# A nanobody against a helical face of a phage protein

Target, a phage protein or one domain of it: MTELNKQIRSLQEVHGTEKLLAAATELLGKKVPTDYVRVLDPLELQASLQQIDAAVQDVLEKGKAREEAYGRKAELIKQKVKLKTAVELKEAEAFMQIQGEGRNQFAYVNDQKVALTNDTLRDAYRQHYSKEERQQLTEVEQELASIDIKIYQTKDAWETAKESADLVKAKAYVQANLLKFLA

Starting nanobody (VHH): QVQLQESGGGLVQAGGSLRLSCAASGQTLSNYAVGWFRQAPGKEREFVALINSSGSKIYYADSVQGRFTISRDNAETTVYLQMNSLKPEDTAVYYCAAKDDSKYRTYSGYPYWGQGTQVTVSS

Modelled complex:
């Protein structure tokens, strides 16, 4: 591959612009502009083919990232519902364990009686038993709050890659028409 | 072993009311805490309401607070869920579940479940 590229470049230096211009001039019976000869340069054509391949891969990569972002949002919505239910149920169960009435309310923690004489203490008791699920729910809600921005970012990246691919396609189309003109 | 049966589901217009019932075959629910749960198609099952064995403690999910009322009859044979101000979002299969309501103990699952009753709220 490296040796082949050296041979191609050597042929271009000897047979490149000067020889192509001479051949085109002889064939057409008139002087050919140097801009037209550049489209016949094998390195320019190879670069254009490589740009097409890169653009296709870029569009595919950005499309996959967009699909994954939507999938992540759907999973987060499922997790949110599961965690909200778990929080509510654990707090309901903790509430059911509170005994007594009025200022004589209490519960057992590690077999020790703990007085729960006011609403603040009773709320703290219930929330203690749902603490892990509340933390996980908060994390899910935080990611959900930003996931739409991430989805828009992947859409913008995909659209940019598509527009860049359209420009690469337009360049290749111009090159193909110049080759037809010189044929 | 407790076999639960729900009843009272059906079709209702938004803003309307329904009353669901949960009863055990051939026995009372007097020693059982009873919860109502619901599941819409393609969604996770949700907690709705819970009542302890004596009826002295009641807990509601935030989504139904103020609209639904859970209760037990005097003989403690049946648990009811009165659903008022129904919304299309309340459409689901509603299940009752029961567990032995022993003294203070940590959360454990509900071993006994009914078959479910469909509630459909049209807009």
């Amino acid at each position: 591959m490296t040796e082949l590229n050296k041979q191609i470049r050597s042929l271009q230096e000897v047979h490149g612009t000067e020889k192509l211009l001479a051949a085109a001039t002889e064939l057409l019976g008139k002087k050919v502009p140097t801009d037209y000869v550049r489209v016949l340069d094998p390195l320019e054509l190879q670069a254009s083919l490589q740009q097409i391949d890169a653009a296709v891969q870029d569009v595919l990569e950005k499309g996959k990232a967009r699909e994954e972002a939507y999938g992540r949002k759907a999973e987060l919505i499922k997790q949110k519902v599961k965690l909200k239910t778990a929080v509510e149920l654990k707090e309901a169960e903790a509430f059911m364990q509170i005994q007594g009435e009025g200022r004589n309310q209490f519960a057992y923690v590690n077999d020790q009686k703990v007085a729960l004489t006011n609403d603040t203490l009773r709320d703290a008791y219930r929330q203690h038993y749902s603490k892990e699920e509340r933390q996980q729910l908060t994390e899910v809600e935080q990611e959900l709050a930003s996931i739409d921005i991430k989805i828009y970012q992947t859409k913008d990246a995909w659209e940019t890659a598509k527009e860049s691919a359209d420009l690469v396609k337009a360049k290749a189309y111009v090159q193909a028409n110049l080759l037809k003109f010189l044929a | 072993q407790v076999q639960l049966q729900e009843s009272g589901g059906g079709l209702v217009q938004a803003g309307g009311s329904l009353r669901l019932s949960c009863a055990a075959s051939g026995q009372t629910l007097s020693n059982y805490a009873v919860g109502w749960f619901r599941q819409a198609p393609g969604k996770e099952r949700e907690f709705v309401a819970l009542i302890n064995s004596s009826g002295s403690k009641i807990y509601y999910a935030d989504s139904v607070q103020g609209r639904f009322t859970i209760s037990r009859d005097n003989a403690e044979t049946t648990v009811y869920l009165q659903m008022n101000s129904l919304k299309p979002e309340d459409t689901a299969v509603y299940y009752c579940a029961a567990k032995d309501d022993s003294k203070y103990r940590t959360y454990s699952g509900y071993p006994y479940w009914g078959q479910g009753t469909q509630v459909t709220v049209s807009s």

Both chains are numbered sequentially, so nanobody positions do not follow an antibody numbering scheme. All structures and binding effects described here are computed predictions, not laboratory measurements.

## The site

The site centers on a target helix that presents hydrophobic L89, A92, F95 and M96 beside acidic E88 and E93, then runs through Q97 into a loop at I98.

In the starting nanobody, framework residues F37, E44 and F47 cover the stretch from target V81 to A92, while D62 makes a backbone hydrogen bond with E88 despite their like charges. In CDR2, L50, N52, K57 and Y59 gather around target A92, F95 and M96. CDR3 addresses target E93 with a salt bridge from K99 and a hydrogen bond from Y110.

## Y59→V/Y104→R/T106→I

With Y59→V/Y104→R/T106→I, the nanobody is predicted to bind better than the starting design. In CDR2, V59 keeps the tyrosine's contacts with target A92 and F95 and trades E91 for M96. In CDR3, Y104 only grazed target Q97, whereas R104 lies against target Y108. T106 had no lasting partner, but I106 settles against target A94, Q97 and Y129.

Nearby, binder Y110 gains contact with E93, while K57 loses its hydrogen bond to the I98 backbone and Y107 leaves L89. Added nonpolar contact plausibly outweighs these losses, though no single change can be credited. All three are carried forward.

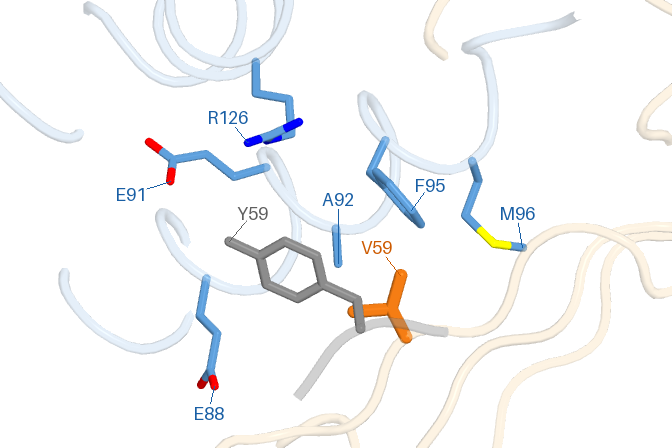
Y59→V near target E91, A92, F95 and M96, with the old side chain in gray, the new one in orange and target residues in blue. Dashes in these pictures mark polar contacts in a single prediction; some don't hold up in repeat predictions, and the text doesn't count them.

## I51→L/N52→G/I106→L

The variant I51→L/N52→G/I106→L is expected to bind about as well as the best design so far. L106 meets the same target residues as isoleucine, A94, Q97 and Y129, suggesting that either aliphatic shape fits. In CDR2, L51 loses a marginal touch on target M96, and G52 retains only a trace of the asparagine's contact there. Binder F47 also loses contact with A92, and Y110 lies less closely against E93. The changes are not kept.

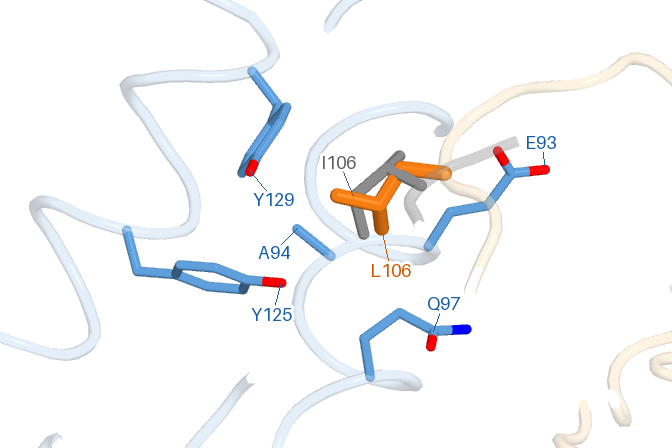
I106→L beside target A94, Q97 and Y129.

## I58→L/S108→H

Predicted binding is essentially unchanged by I58→L/S108→H. Binder position 58 stays at the fringe of target F95. In CDR3, S108 only brushed target K90 and E93, whereas the longer histidine rests against K90 and hydrogen-bonds to E93. Binder Y110 meanwhile loses its close fit against E93, so one contact may simply offset another. Neither change is retained.

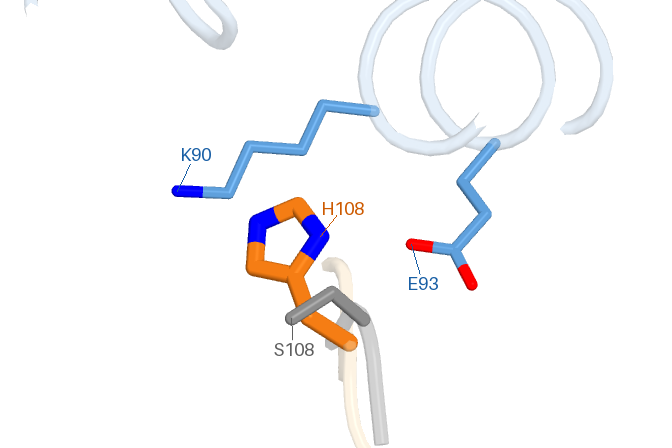
S108→H with target K90 and E93.

## A33→L/L50→Y/S108→P

Combining A33→L/L50→Y/S108→P gives what is expected to be a much weaker binder. The complex cannot be modelled reliably, so only the old contacts offer clues. Binder L50 sat against target A92 and M96, where a tyrosine hydroxyl might be buried without a partner. A33 in CDR1 and S108 made little or no target contact, but a bulkier leucine or a rigid proline could disturb the loops. The variant is dropped.

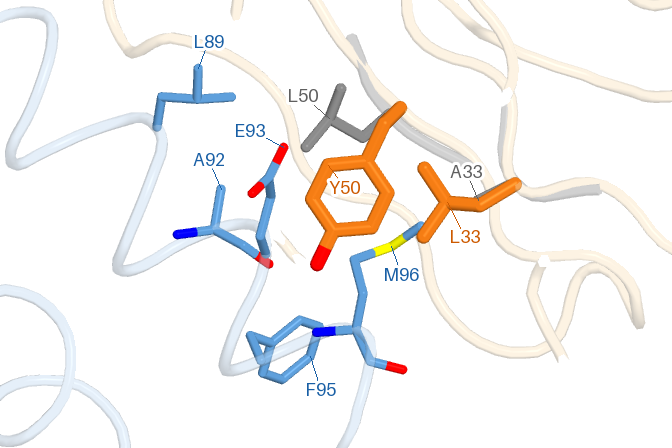
L50→Y and A33→L, laid onto the earlier design's pose, near target L89, A92, E93 and M96.

## Y107→M/Y110→W

The CDR3 pair Y107→M/Y110→W is predicted to bind better than the best design so far. Y107 had only a glancing contact with target E93, and M107 has no steady partner. W110 preserves the hydrogen bond to E93, for which its indole NH is a suitable donor, while binder I106 loses contact with target A94 and Y129. These contacts do not explain the gain. Both changes are carried forward.

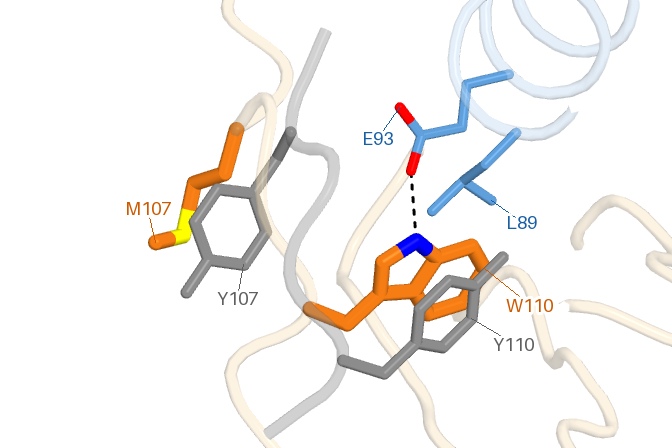
Y110→W and Y107→M with target L89 and E93.

## L50→D/V59→I/W110→K

A far weaker binder is expected from L50→D/V59→I/W110→K, and no dependable binding geometry emerges. Aspartate puts a negative charge where binder L50 met target A92 and M96, close to acidic E93. Lysine could in principle pair with E93, but lacks the broad ring of W110. Isoleucine only modestly enlarges V59, beside target A92 and F95. Charge burial at 50 is a likely cause, though not an isolated one, and the changes are discarded.

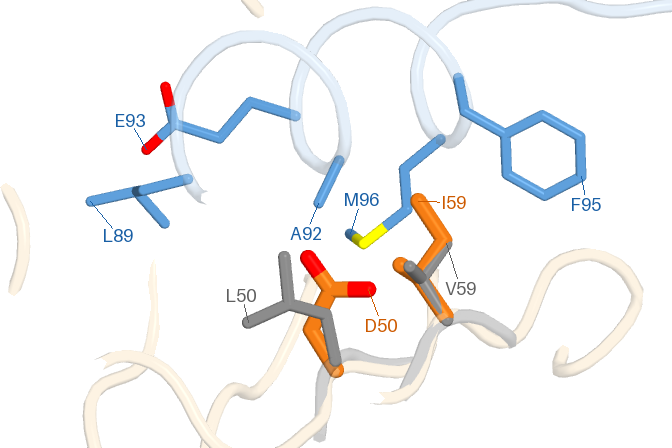
V59→I and L50→D, superimposed on the earlier design's pose, near target A92, E93, F95 and M96.

## I58→F/S108→T

With I58→F/S108→T, the prediction stays about level with the best design so far. Despite its ring, binder F58 only skims target F95 and M96. T108 gives up the serine's faint contacts with target E93 and Y129, and binder V59 slips away from F95. Both changed positions appear peripheral, and neither change is adopted.

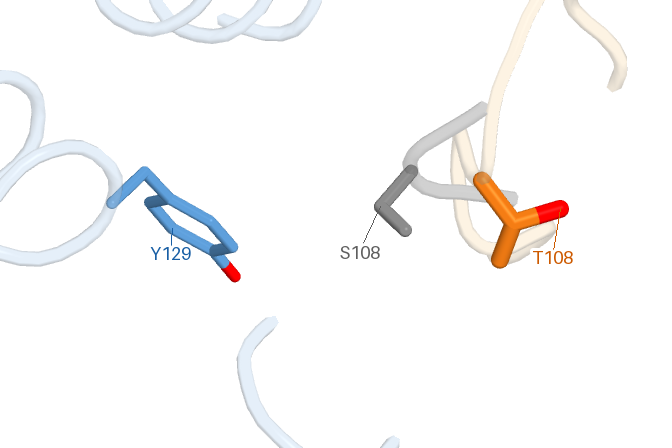
S108→T near target Y129.

## A33→V/V59→Y/R104→Y

The variant A33→V/V59→Y/R104→Y is expected to be neither a stronger nor a weaker binder. V33, like alanine, just reaches target M96. The restored Y59 covers target A92 and F95 as valine did, and Y104 meets target D111 instead of Y108. Contacts also appear from binder E46, L50 and M107 to target T85, E93 and Y129, respectively.

Restoring both tyrosines at no evident cost hints that T106→I mattered in the first variant, although the background now differs. The best design so far stands.

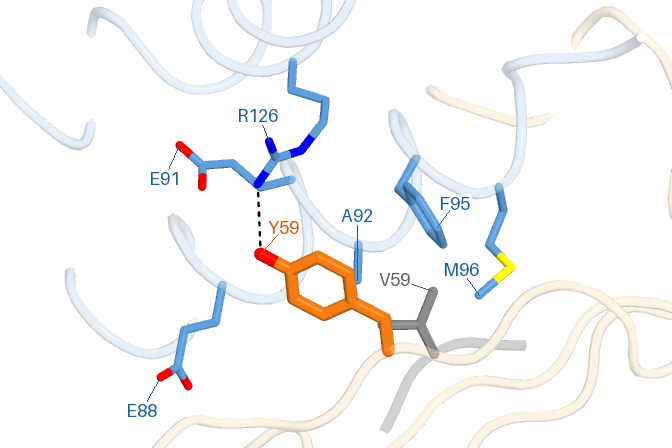
V59→Y beside target E91, A92, F95 and M96.

## L50→R/V59→L

The CDR2 changes L50→R/V59→L are predicted to make binding much worse, leaving no trustworthy model of the complex. Although target E93 is nearby, arginine must fit a long, charged side chain into the space binder L50 occupied against A92 and M96. Leucine at 59 stays hydrophobic but presents a different shape to A92 and F95. Arginine seems the likelier problem, and both changes are set aside.

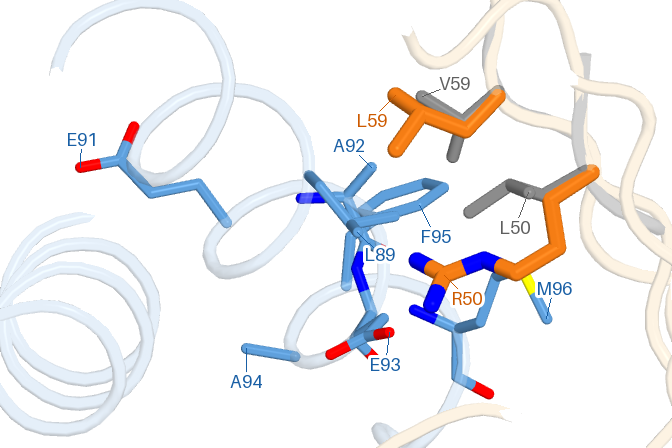
L50→R and V59→L, placed on the earlier design's pose, along the target helix from L89 to M96.

## A33→V/L50→F/I58→Y

With A33→V/L50→F/I58→Y, the nanobody is expected to be a stronger binder than the best design so far. F50 keeps the leucine's contacts with target A92 and M96 and extends to L89 and E93, spanning neighboring helical turns with a nonpolar ring. Binder V33 and Y58 remain marginal, near M96 and F95. In CDR3, S102 and K103 gain backbone hydrogen bonds with target Q97 and Q99, respectively, and K103 also leans on Q99.

The broader coverage by F50 is the most plausible source of the gain, though it is not tested alone. All three changes are carried forward.

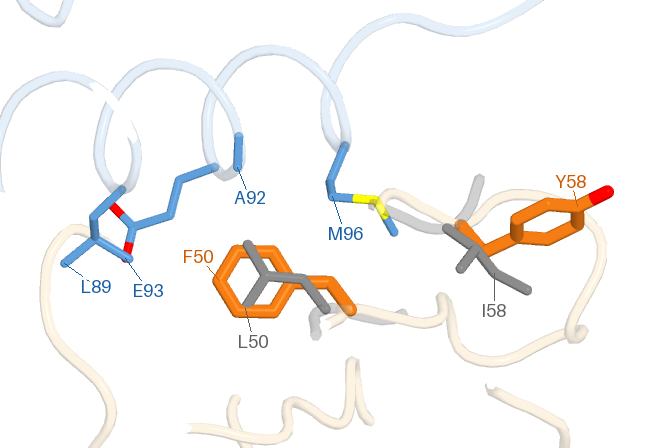
L50→F and I58→Y with target L89, A92, E93 and M96.

## R105→E/W110→S

Binding is predicted to be far worse after R105→E/W110→S in CDR3, and the nanobody's placement becomes uncertain. R105 only brushed target Q97, but reversing its charge could be unfavorable near an acidic helix. Serine is probably too short to reproduce the hydrogen bond from W110 to target E93, and removing the ring may loosen the loop. Neither change is kept.

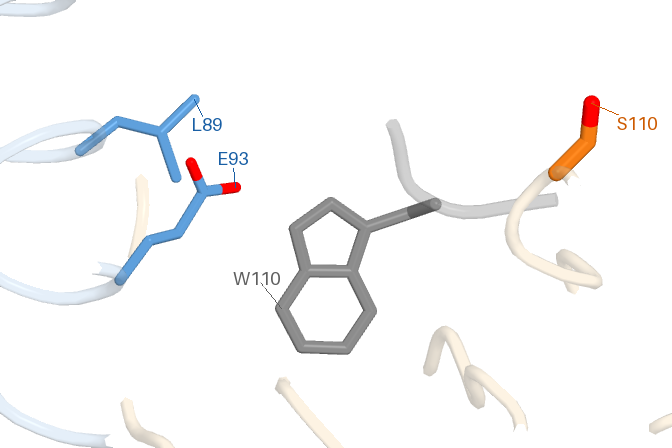
W110→S, laid onto the earlier design's pose, near target L89 and E93.

## F50→E/N52→A/R104→F

The variant F50→E/N52→A/R104→F is expected to be a much weaker binder, with no well-defined complex. Glutamate replaces the ring covering target L89, A92 and M96 with a charge that may repel E93. Binder N52 had only slight contact with M96, and R104 rested on target Y108. Since glycine at 52 and tyrosine at 104 were tolerated earlier, suspicion falls mainly on position 50. The variant is rejected.

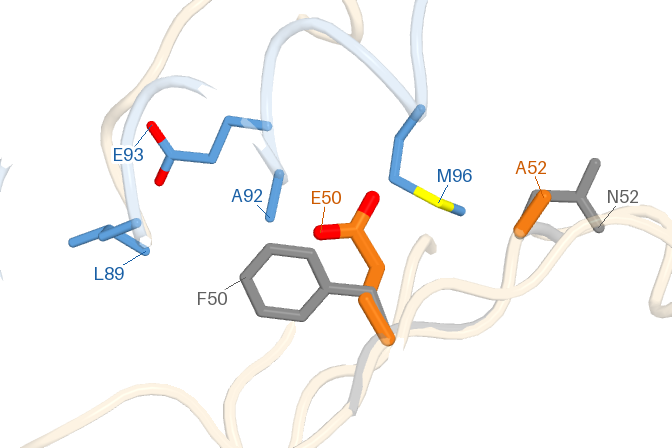
F50→E and N52→A, overlaid on the earlier design's pose, with target L89, A92, E93 and M96.

## F50→Y/K57→S/R104→P

For F50→Y/K57→S/R104→P, much worse binding is predicted, and the model settles on no reliable arrangement. Tyrosine again brings a hydroxyl to the largely nonpolar patch under binder position 50. In the best design so far, K57 lies along target F95 and M96 and hydrogen-bonds to the I98 backbone, a reach that serine lacks. Proline replaces the arginine that met target Y108 and constrains CDR3. Any of these could be responsible, and none is retained.

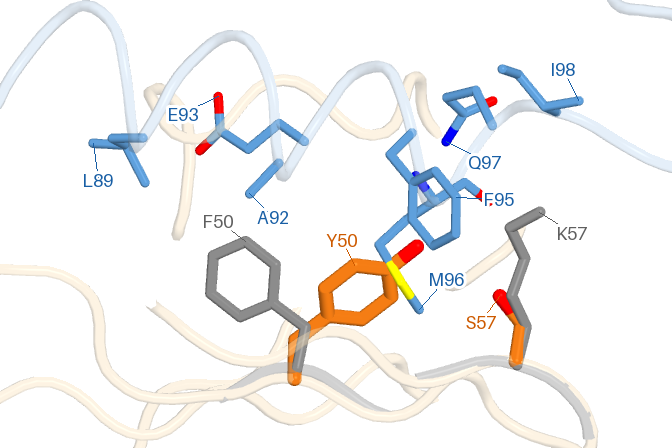
F50→Y and K57→S, set on the earlier design's pose, near target A92, F95, M96 and I98.

## F50→W/I51→L/S102→L

A much weaker binder is expected with F50→W/I51→L/S102→L, whose position on the target is unresolved. Tryptophan may be too large for the space binder F50 fills against target L89, A92, E93 and M96. Leucine at 51, on the edge of M96, was tolerated before. S102 made a backbone hydrogen bond with target Q97, which a bulkier residue could disrupt by shifting CDR3. These changes are dropped.

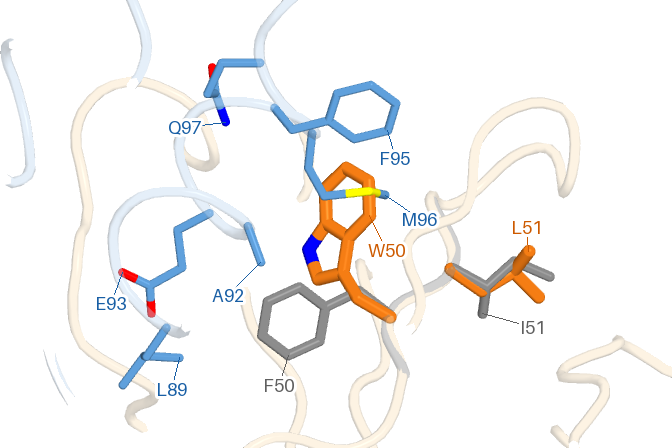
F50→W and I51→L, laid onto the earlier design's pose, beside target L89, A92, E93 and M96.

## I51→T/K57→L/R104→K

The changes I51→T/K57→L/R104→K are predicted to weaken binding greatly, and yield no credible complex. Leucine at 57 could still touch target F95 and M96, but has no side-chain donor for the I98 backbone. Binder I51 scarcely met M96, yet usually faces the nanobody core, where threonine may support CDR2 less well. Lysine at 104 keeps the charge but loses the flat guanidinium group, which may suit target Y108. The causes cannot be separated, and the variant is not kept.

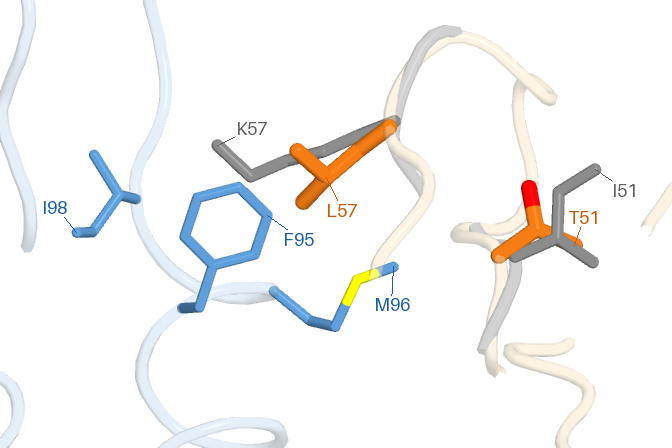
K57→L and I51→T, superimposed on the earlier design's pose, with target F95, M96 and I98.

## F50→S/Y58→I/V59→Y

With F50→S/Y58→I/V59→Y, the nanobody is predicted to bind far worse, and its orientation is no longer well determined. Binder I58 and Y59, near target F95 and M96, are both starting residues that were accommodated before. That points to serine at 50, which would leave target L89, A92 and M96 poorly covered. The changes are discarded.

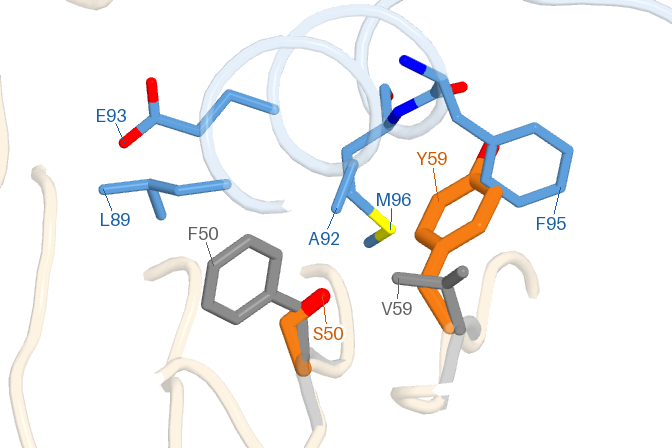
V59→Y and F50→S, placed on the earlier design's pose, near target L89, A92, F95 and M96.

## The resulting design

The best design overall carries A33→V/L50→F/I58→Y/Y59→V/Y104→R/T106→I/Y107→M/Y110→W. It is expected to be a much stronger binder than the starting nanobody, although its modelled interface is only moderately certain.

Final sequence: QVQLQESGGGLVQAGGSLRLSCAASGQTLSNYVVGWFRQAPGKEREFVAFINSSGSKYVYADSVQGRFTISRDNAETTVYLQMNSLKPEDTAVYYCAAKDDSKRRIMSGWPYWGQGTQVTVSS

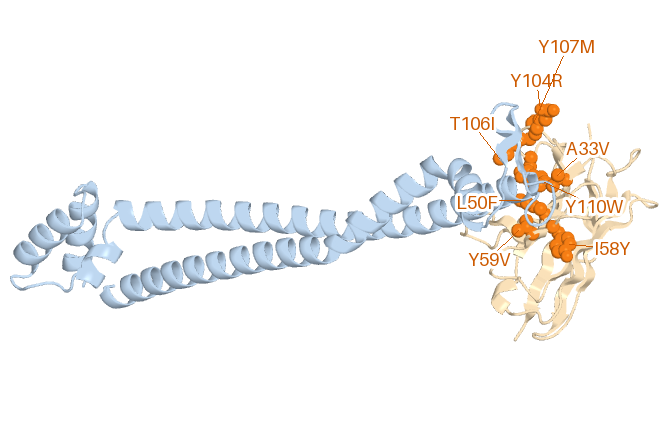
The whole final complex, with the target in pale blue, the binder in pale orange and side chains that differ from the start as orange spheres.

## What this target wants from a binder

The predictions favor nonpolar cover over target L89, A92, F95 and M96. Binder F50 is central, flanked by framework F37 and F47 and by valine or tyrosine at 59. Leucine also serves at 50, but every variant with a charged, polar or larger residue there is predicted to bind much worse, always alongside other changes.

Around this patch, the models favor polar partners: binder K99 for a salt bridge with target E93, a hydrogen-bonding aromatic such as W110 for the same glutamate, and K57 reaching the I98 backbone. CDR3 completes the interface with an aliphatic residue at 106 against target A94, Q97 and Y129, R104 against target Y108, and backbone hydrogen bonds from S102 and K103 to target Q97 and Q99.

Binder positions 58 and 108 accept several side chains. The predictions argue against charge or a poor size match at 50 and, less directly, against removing K57, losing the ring at 110 or introducing proline into CDR3.